Reviewing an antibody Fv against a Bifidobacterium DUF4160 protein, change by change

Target, a DUF4160 domain-containing protein from Bifidobacterium (the sequence may be one domain of it): MPGLYRIGGFLIYFWVNESNEPIHVHVARGKQSPAAAKFWILQNGDVRMEKASPDMSAKEIRGITDFLRSVAPDIVMTWQEVFGYVRFYD
Starting antibody Fv, heavy chain then light chain: VH: EVQLEESGPELVKPGASVKISCKASGYDFTEYFLNWLRQKPGQGLEWIGWVLVSYPKQNEKFKDKATLTADTSSSIVYMHLSSLTSDDNAVYFCTRRISPATEDYWGEGTLLTVSS VL: DILMTQTPLSLPVSLGDQASISCRSSQSLLGYNGKDLLEWYLQKPGQSPTLLIYKASNRASGVPDRFSGSGSGTDFTLKISRVEAEDLGVYYCFQSNEIPFTFGAGTKLEVK

Structure prediction before any mutation:
């Protein structure tokens, strides 16, 4: 299954079988991975990395973070489409 | 119990502005989209936009007509309508999430009448 | 914008009849998890709309099992197996796959 986004060799996605989790995305190089980074989407439009991936450089983390901020409203909408509500980490 | 309480009917003159409100209670206001819809007399439903916390999204058709804001501390969503004409005559509904899991909640509607 | 085309626009019935309403979208409504983001609403005279069906085929809470939704992609159908007086009103299909969200023009279910 394609994810939400493919950018810079990374797949950005979330699992559709989650419930009661605050809104978040996983970021992995190429394909879904247990080693994927995890980012919370915050109430104010910001994002916060919860879990780093050994496959991402600091520069890549900054680039992904900037991209996630720019598309956060679309991620929120897609999450709501799947789960019916959105709970934020913060 | 979930309730959406809209502000009362409005009678305004052409060219004026109006601000209508939808007060939410009975649930966590920050977790669910609140939508505004329009229904002109004898016509169907039209989506204006939604608000979730600081994440508004709006139908581009209404970018110069409607401004959507929210006050999370009071659990109220506002819609400001500007430069009113008779084309804006309608009932305006607020509703919690149009794409719900199992159920939806609607305000009773706010009738806007723009008199010439 | 996704155009939602409902047919028929008016559907006169006798009580107890089966009713069938079609909704066709100008593009696929398949969402992120492979579910069609298509809903059906009923608006009774003088009332706010109420949800009947979500994700094309799931009945909302409290909706009788005489209502069923089917279809996928771009072609969707709402069926009422035995129309009752309380079912009269205007039915709308609605998509939330792409902003702006859009409704069909409505189908008025009325007694012959």
């Amino acid at each position: 299954m394609p994810g939400l986004y493919r950018i810079g060799g990374f797949l950005i996605y979330f699992w559709v079988n989650e419930s009661n989790e605050p809104i978040h995305v996983h970021v992995a190089r190429g394909k879904q991975s247990p080693a994927a980074a995890k980012f919370w989407i915050l109430q104010n439009g910001d994002v916060r990395m919860e879990k780093a991936s050994p496959d991402m450089s600091a520069k890549e983390i900054r680039g992904i973070t900037d991209f996630l901020r720019s598309v956060a409203p679309d991620i929120v909408m897609t999450w709501q489409e799947v789960f019916g509500y959105v709970r934020f980490y913060d | 119990e979930v309730q959406l309480e809209e502000s009362g009917p409005e009678l305004v003159k052409p060219g004026a502005s109006v601000k209508i409100s939808c007060k939410a209670s009975g649930y966590d206001f920050t977790e669910y989209f609140l939508n505004w819809l329009r229904q002109k007399p004898g016509q169907g439903l039209e989506w204006i936009g939604w608000v979730l916390v600081s994440y508004p999204k709006q139908n581009e058709k209404f970018k110069d007509k409607a401004t959507l804001t929210a006050d999370t501390s009071s659990s109220i969503v506002y819609m400001h309508l500007s430069s009113l004409t008779s084309d804006d005559n309608a009932v305006y509904f607020c509703t919690r999430r149009i794409s719900p899991a199992t159920e939806d909640y609607w305000g009773e509607g706010t009738l806007l009448t723009v008199s010439s | 914008d996704i155009l939602m085309t409902q047919t028929p626009l008016s559907l006169p019935v006798s009580l107890g009849d089966q009713a069938s309403i079609s909704c066709r979208s100008s593009q696929s409504l398949l969402g992120y998890n492979g579910k069609d983001l298509l809903e059906w609403y009923l608006q009774k005279p003088g009332q706010s709309p109420t949800l009947l069906i979500y994700k094309a085929s799931n009945r909302a809470s409290g909706v009788p099992d005489r209502f069923s939704g089917s279809g996928s992609g771009t072609d969707f159908t709402l069926k009422i197996s035995r129309v009752e007086a309380e079912d009269l009103g205007v039915y709308y299909c609605f998509q939330s796959n792409e902003i702006p969200f859009t409704f069909g023009a409505g189908t008025k279910l009325e007694v012959k």

The structures and the binding outcomes in this review are all computed predictions; none of them was measured in an experiment. Whether any of these designs really binds is unknown. Residue numbers run sequentially along each chain as shown, so they do not follow a standard antibody scheme.

The site on the target combines a helical stretch, from A72 through F83, with the strands and loops beside it: the chain's start around G3 and L4, the F14 to V16 region, the L42 to G45 turn, and the G84 to F88 segment. It is a mixed surface. V76, M77, V82 and F88 offer nonpolar contact, while D74, Q80, E81 and R87 offer charge or hydrogen bonding.

In the starting model, the heavy chain covered most of this. Heavy-chain Y55 reached into the L42 to G45 turn, its side chain hydrogen bonding to the backbone of L42 and G45, and it also touched A72, P73, V76 and F88. Heavy-chain E31 paired backbone to backbone with V86. On the light chain, Y32 lay among G3, L4, F14, V16, T78 and V82. This design was the first reference, and each mutant was compared with the reference of its moment.

The first mutant joined three changes, heavy-chain V53E and R97H with light-chain I99W. V53 had rested on Q43, R97 had only grazed Q80 and G84, and I99 had packed against M77. The combination was strongly disfavored by the calculation, and the reference stayed. The mutant's model was too uncertain for its new contacts to be read. One possible reason is that E53 put a charge where a small nonpolar side chain had fitted, but the three changes cannot be separated.

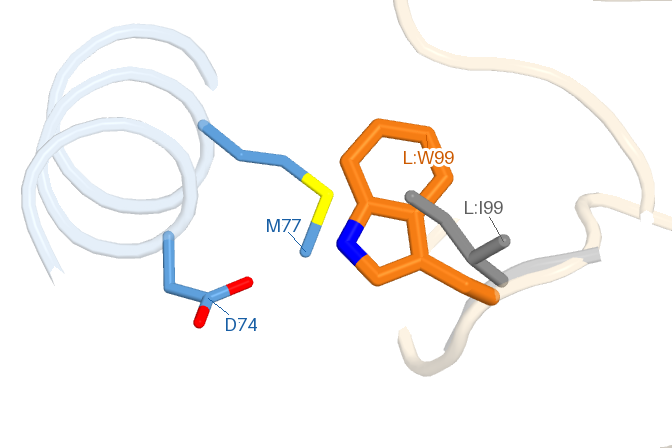
Light-chain I99W, with the old side chain in gray, the new one in orange and target residues D74 and M77 in blue. The close-ups each come from a single predicted structure, whose polar contacts are dashed; a bond that most other predictions lack is treated as absent in the text.

Next came heavy-chain E31W/Y32P/L52Y. Besides its backbone pairing with V86, E31 had packed against V86 and R87; Y32 had touched Y85, and L52 had sat against V86 and F88. Predicted affinity fell steeply, so the reference was kept. No dependable placement of the new side chains emerged. Three contacts were disturbed at once, and perhaps the larger, partly polar tyrosine suited the leucine's place poorly, though nothing here isolates it.

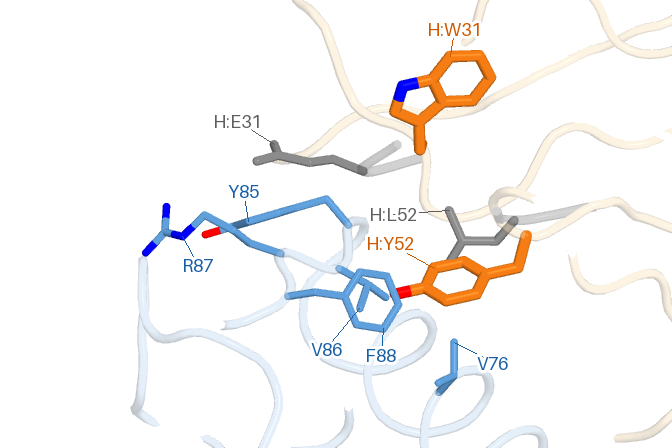
Heavy-chain L52Y and E31W laid onto the earlier pose, with target residues V76, Y85, V86, R87 and F88.

A single light-chain change followed: Y32T. The tyrosine had packed on G3, L4, F14, V16, T78 and V82, and its side chain had hydrogen bonded to the backbone of F14. The change was predicted to diminish binding, plainly though not drastically, and was dropped. The threonine's contacts could not be assigned with confidence. The likely reason is size, since threonine is too small to replace the broad contact of an aromatic ring.

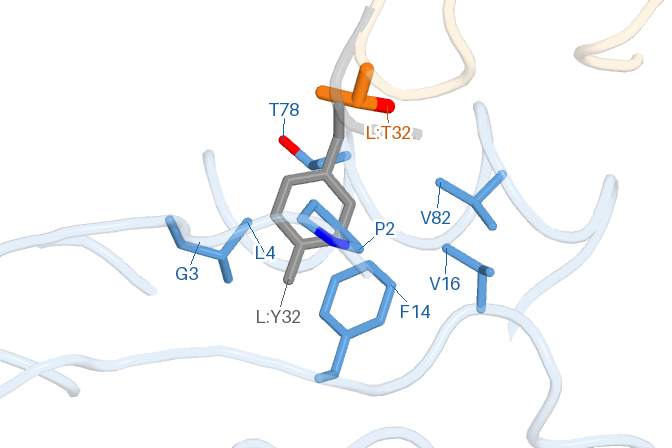
Light-chain Y32T, with target residues P2, G3, L4, F14, V16, T78 and V82.

Heavy-chain S99N was then made alone. The backbone of S99 had hydrogen bonded to Q80. Predicted binding was essentially unchanged, and the reference stayed as it was. N99 now only grazed Q80, while its neighbor, heavy-chain P100, came to rest on G84. That new contact may have offset the lost hydrogen bond.

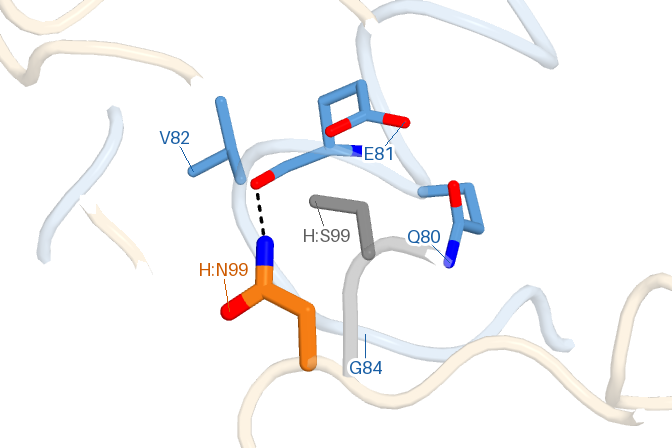
Heavy-chain S99N, with target residues Q80, E81, V82 and G84.

The following mutant carried heavy-chain T30Y and E31L together with light-chain N33V. T30 had lightly touched V86 and F88, E31 had its backbone pairing with V86 and its packing on V86 and R87, and N33 had packed on V16. The combination was heavily disfavored by the calculation, and none of it was carried forward. Its interface could not be modeled reliably. Leucine does remove a negative charge beside the positive R87, which might have contributed, but blame cannot be assigned among the three.

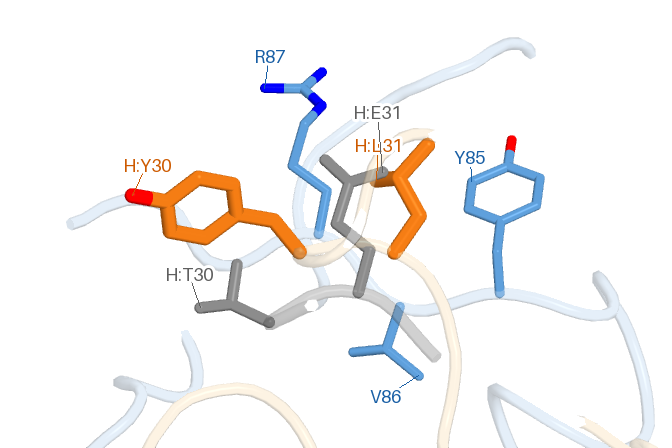
Heavy-chain E31L and T30Y, with target residues Y85, V86 and R87.

Heavy-chain Y32F removed the tyrosine's hydroxyl while keeping the ring. Y32 had packed on Y85. The calculation saw no real difference, and the reference remained. F32 still packed on Y85, which suggests that the ring matters more here than the hydroxyl.

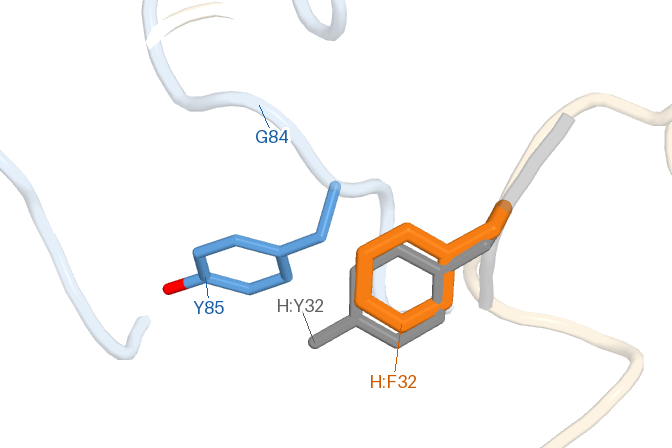
Heavy-chain Y32F, with target residues G84 and Y85.

Light-chain N33I exchanged a polar side chain for a branched nonpolar one at a position that had packed on V16. Predicted affinity neither rose nor fell appreciably, so the asparagine stayed. I33 touched V82 as well as V16, and the backbone of light-chain Y32 gained a hydrogen bond to E81. Those additions brought no predicted benefit, and the contacts do not show why.

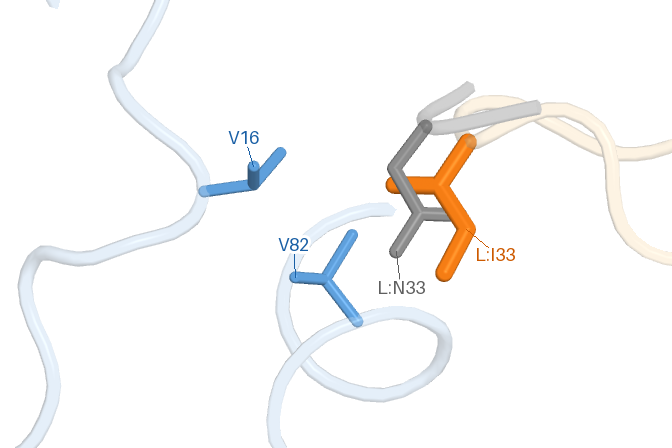
Light-chain N33I, with target residues V16 and V82.

Heavy-chain L52P came next, on its own. L52 had packed on V86 and F88. This one change was predicted to diminish binding severely, and it was rejected. The model no longer gave a trustworthy view of the position. Proline is nonpolar too, so a loss of nonpolar character is not the explanation; its rigid ring, which restricts the backbone, is a plausible cause.

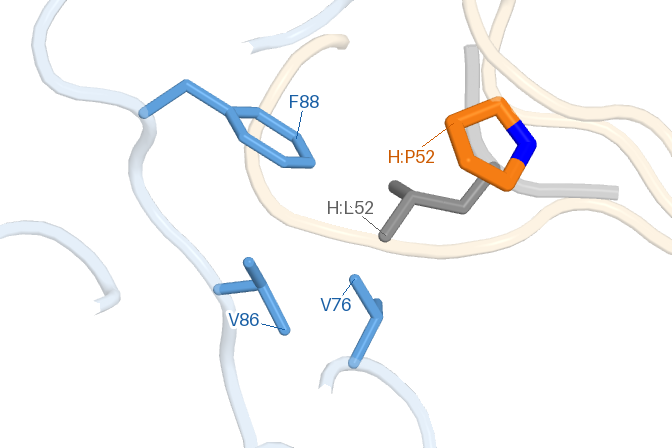
Heavy-chain L52P, with target residues V76, V86 and F88.

Another triple mutant combined heavy-chain E31V and S99R with light-chain Y32D. Beforehand, E31 paired with V86 and packed on V86 and R87, the backbone of S99 hydrogen bonded to Q80, and light-chain Y32 held its wide contact from G3 to V82 along with the hydrogen bond to the backbone of F14. Predicted affinity dropped sharply, and the reference was retained. The new contacts were too uncertain to describe. Aspartate is small and negatively charged, a doubtful substitute for an aromatic ring in a largely nonpolar setting, but the two heavy-chain changes may have contributed as well.

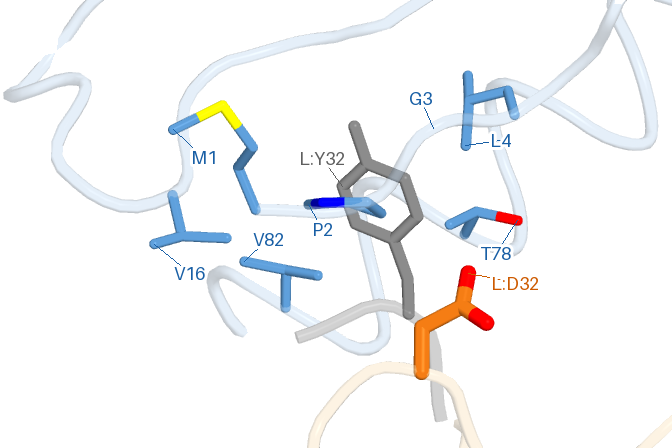
Light-chain Y32D, with target residues M1, P2, G3, L4, V16, T78 and V82.

Heavy-chain Y32K/L52N/S99N followed. Y32 had packed on Y85, L52 on V86 and F88, and the backbone of S99 had bonded to Q80. The calculation disfavored this mutant by a wide margin, leaving the reference in place, and its contacts could not be resolved. S99N had been neutral alone, so suspicion falls on the other two, which replaced an aromatic and a nonpolar side chain with polar ones. The mutant does not tell them apart.

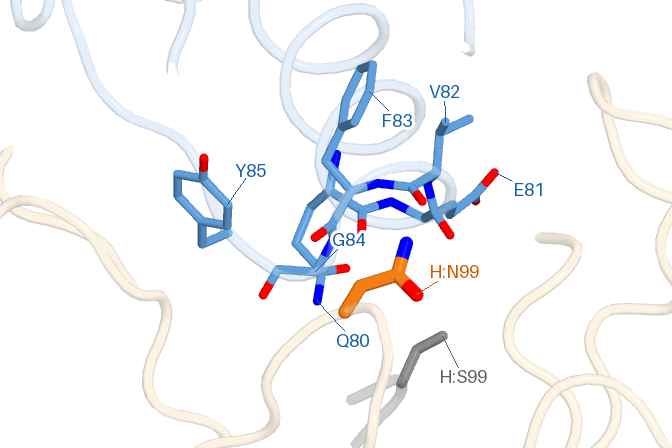
Heavy-chain S99N laid onto the earlier pose, with target residues Q80, E81, V82, F83, G84 and Y85.

Heavy-chain V53S put a small polar side chain at a residue that had packed on Q43. Predicted binding was greatly diminished, and V53 was kept. No firm contacts could be read for the serine. Valine's nonpolar bulk may matter here, although its modest contact with Q43 does not readily explain so large an effect.

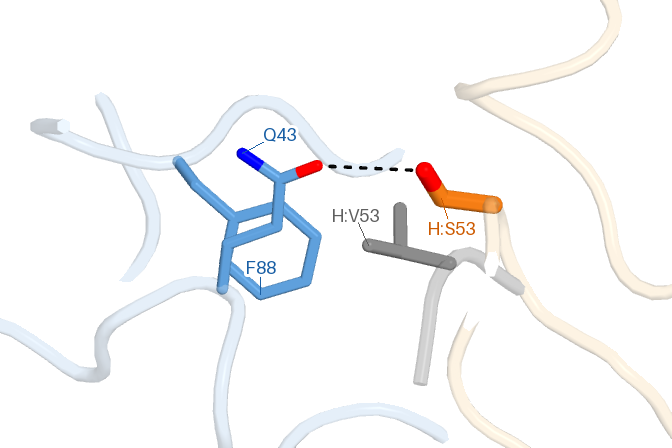
Heavy-chain V53S, with target residues Q43 and F88.

Three heavy-chain changes, T30Y, K57W and R97S, were then made together. All three original residues had touched the target only lightly: T30 at V86 and F88, K57 at P73 and D74, and R97 at Q80 and G84. The mutant was strongly disfavored by the calculation and was not adopted. Its interface was left unresolved. Two positive charges were lost near a surface that includes D74 and E81, which may have hurt, but T30Y was also present and the effects cannot be divided.

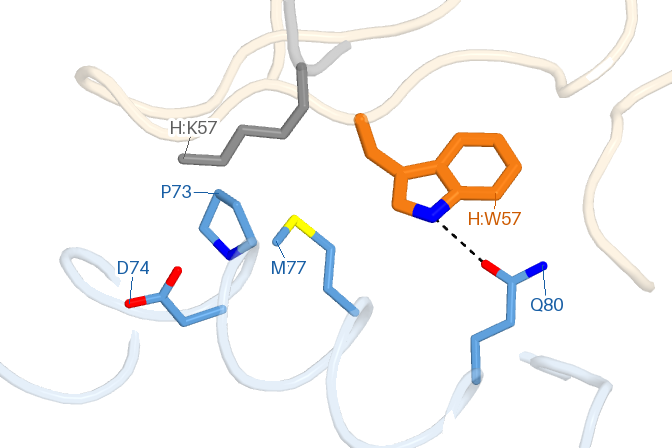
Heavy-chain K57W, with target residues P73, D74, M77 and Q80.

Heavy-chain D28T/K57R/S99N returned to two of these positions. D28 had no steady contact with the target, K57 only grazed P73 and D74, and the backbone of S99 was bonded to Q80. The combination was favored by the calculation, and it became the new reference, carrying T28, R57 and N99 forward. R57 formed a salt bridge with D74, N99 lightly touched F83 and G84, and T28 still made no steady contact. The salt bridge is the most visible gain and a likely contributor, but neither it nor D28T was tested alone.

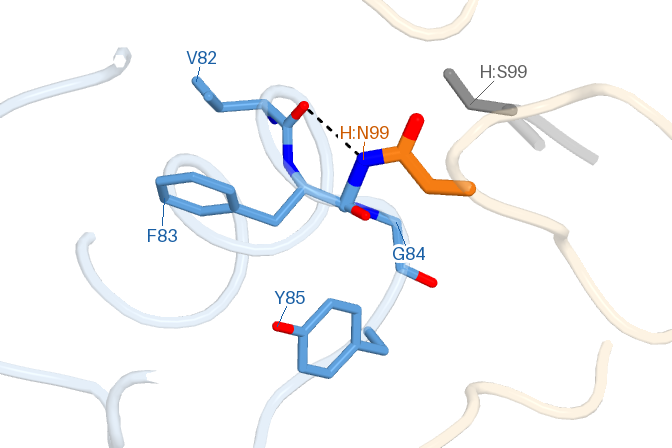
Heavy-chain S99N, with target residues V82, F83, G84 and Y85.

On this new reference, heavy-chain F33S replaced an aromatic ring with a small hydroxyl side chain. F33 had packed on V76 and Q80. Predicted affinity rose, and S33 joined the reference. The serine hydrogen bonded to Q80 through both its backbone and its side chain, while heavy-chain L52 lost its contact with F88. Polar pairing with Q80 seems to have been worth more in the model than the ring's packing.

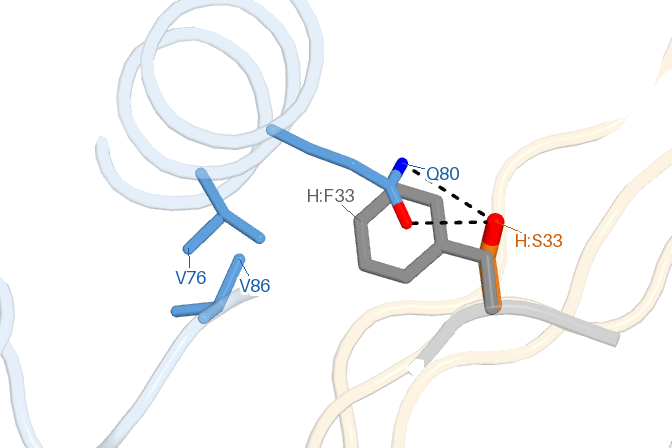
Heavy-chain F33S, with target residues V76, Q80 and V86.

The next mutant reversed one earlier change, with heavy-chain N99S, and added light-chain Y32R and N33T. N99 had grazed F83, G84 and Y85; light-chain Y32 had packed on M1, G3, L4, F14, V16, T78 and V82, with hydrogen bonds to the backbone of P2 and F14; N33 had packed on V16 and V82. Overall, predicted binding held level, and the reference was unchanged. R32 kept packing only on T78 but gained a salt bridge and a backbone hydrogen bond to E81. T33 kept V82, and S99 grazed Q80. Elsewhere, heavy-chain L52 regained F88, while the S33 backbone bond to Q80 and the packing of heavy-chain P100 on F83 were lost. The new charge pairing may have paid for the lost aromatic contact.

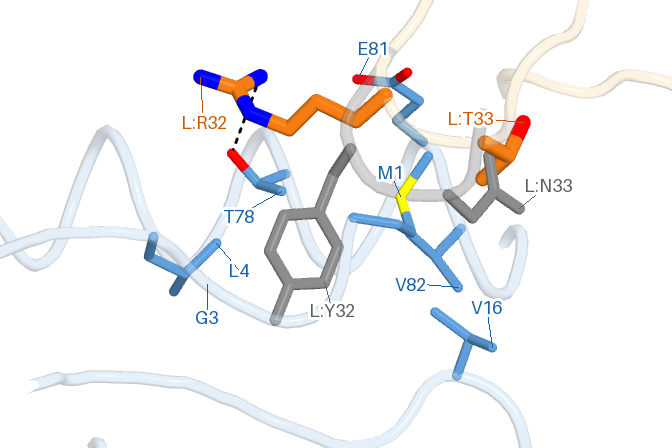
Light-chain Y32R and N33T, with target residues M1, G3, L4, V16, T78, E81 and V82.

Heavy-chain P56K changed a residue that had made no steady contact with the target. The change was predicted to boost binding, and K56 entered the reference. The lysine itself only brushed P73, and heavy-chain L52 again packed on F88. These contacts are too slight to account for the gain with any confidence.

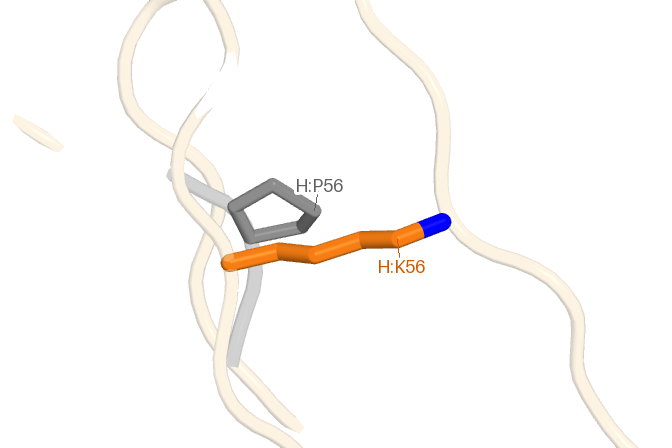
Heavy-chain P56K, where no target residue lies close enough to be drawn.

Heavy-chain I98V was combined with light-chain Y32T and S96T. I98 had packed on Q80, E81 and G84; light-chain Y32 had its broad packing from M1 to V82 and its hydrogen bond to the backbone of F14; and the side chain of S96 had hydrogen bonded to E81. Predicted affinity fell, and the reference stood. V98 and T96 had no steady contact, and T32 only skimmed P2 and T78. Heavy-chain R97 also lost a salt bridge with E81, and light-chain N33 lost V16. Heavy-chain E31 did gain contact with Y85, and light-chain E39 no longer sat near the like-charged E81. The smaller T32 probably contributed, as Y32T had been unfavorable alone, but the other two changes may have added to the loss.

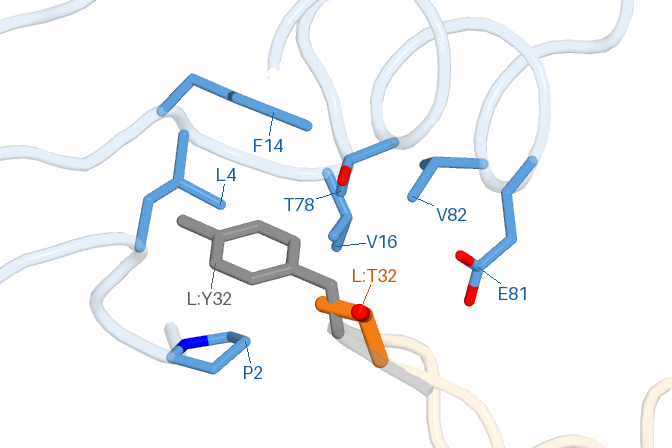
Light-chain Y32T, with target residues P2, L4, F14, V16, T78, E81 and V82.

That left the reference with P56K as the best design overall. It differs from the start by heavy-chain D28T, F33S, P56K, K57R and S99N, and its predicted binding is much stronger than the starting design's.

Final antibody Fv, heavy chain then light chain: VH: EVQLEESGPELVKPGASVKISCKASGYTFTEYSLNWLRQKPGQGLEWIGWVLVSYKRQNEKFKDKATLTADTSSSIVYMHLSSLTSDDNAVYFCTRRINPATEDYWGEGTLLTVSS VL: DILMTQTPLSLPVSLGDQASISCRSSQSLLGYNGKDLLEWYLQKPGQSPTLLIYKASNRASGVPDRFSGSGSGTDFTLKISRVEAEDLGVYYCFQSNEIPFTFGAGTKLEVK

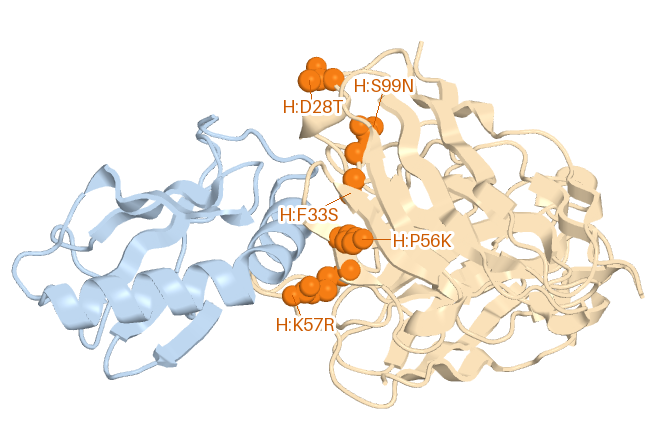
The whole final complex, with the target in pale blue, the binder in pale orange and the changed side chains as orange spheres.

What does this target want from a binder? Against the G84 to F88 segment, the predictions favor leucine at heavy-chain 52: proline alone was severely unfavorable, and tyrosine and asparagine appeared only in failing combinations. At heavy-chain 53 they favor valine, since serine alone cost a great deal and glutamate was in a poor combination. Heavy-chain 32 appears to want an aromatic ring against Y85, and tyrosine or phenylalanine serves equally. Glutamate is the safer choice at heavy-chain 31, though its replacements were never tested alone.

Along the helix, the predictions favor a small polar serine at heavy-chain 33, facing Q80, and a positive side chain at heavy-chain 57, where arginine can pair with D74. The support for arginine comes from a combination. Lysine at heavy-chain 56 is favored without a clear contact to explain it. Heavy-chain 99 accepts serine or asparagine, while arginine there was seen only in a failing mutant.

On the light chain, tyrosine at 32 is the residue to protect. Threonine was unfavorable, aspartate belonged to a much worse mutant, and arginine held level only alongside other changes, with a salt bridge to E81. Position 33 is more tolerant, as isoleucine made no difference. Heavy-chain W50, S54 and Y55 and light-chain L37, K55 and F101 also line the final interface, but they were never varied, so their importance is inferred from contacts alone.

The predictions therefore favor keeping the nonpolar and aromatic anchors, placing positive charge near D74 and E81, and meeting Q80 with a small polar group. They advise against proline at heavy-chain 52, polar side chains at heavy-chain 53, and small replacements for light-chain Y32.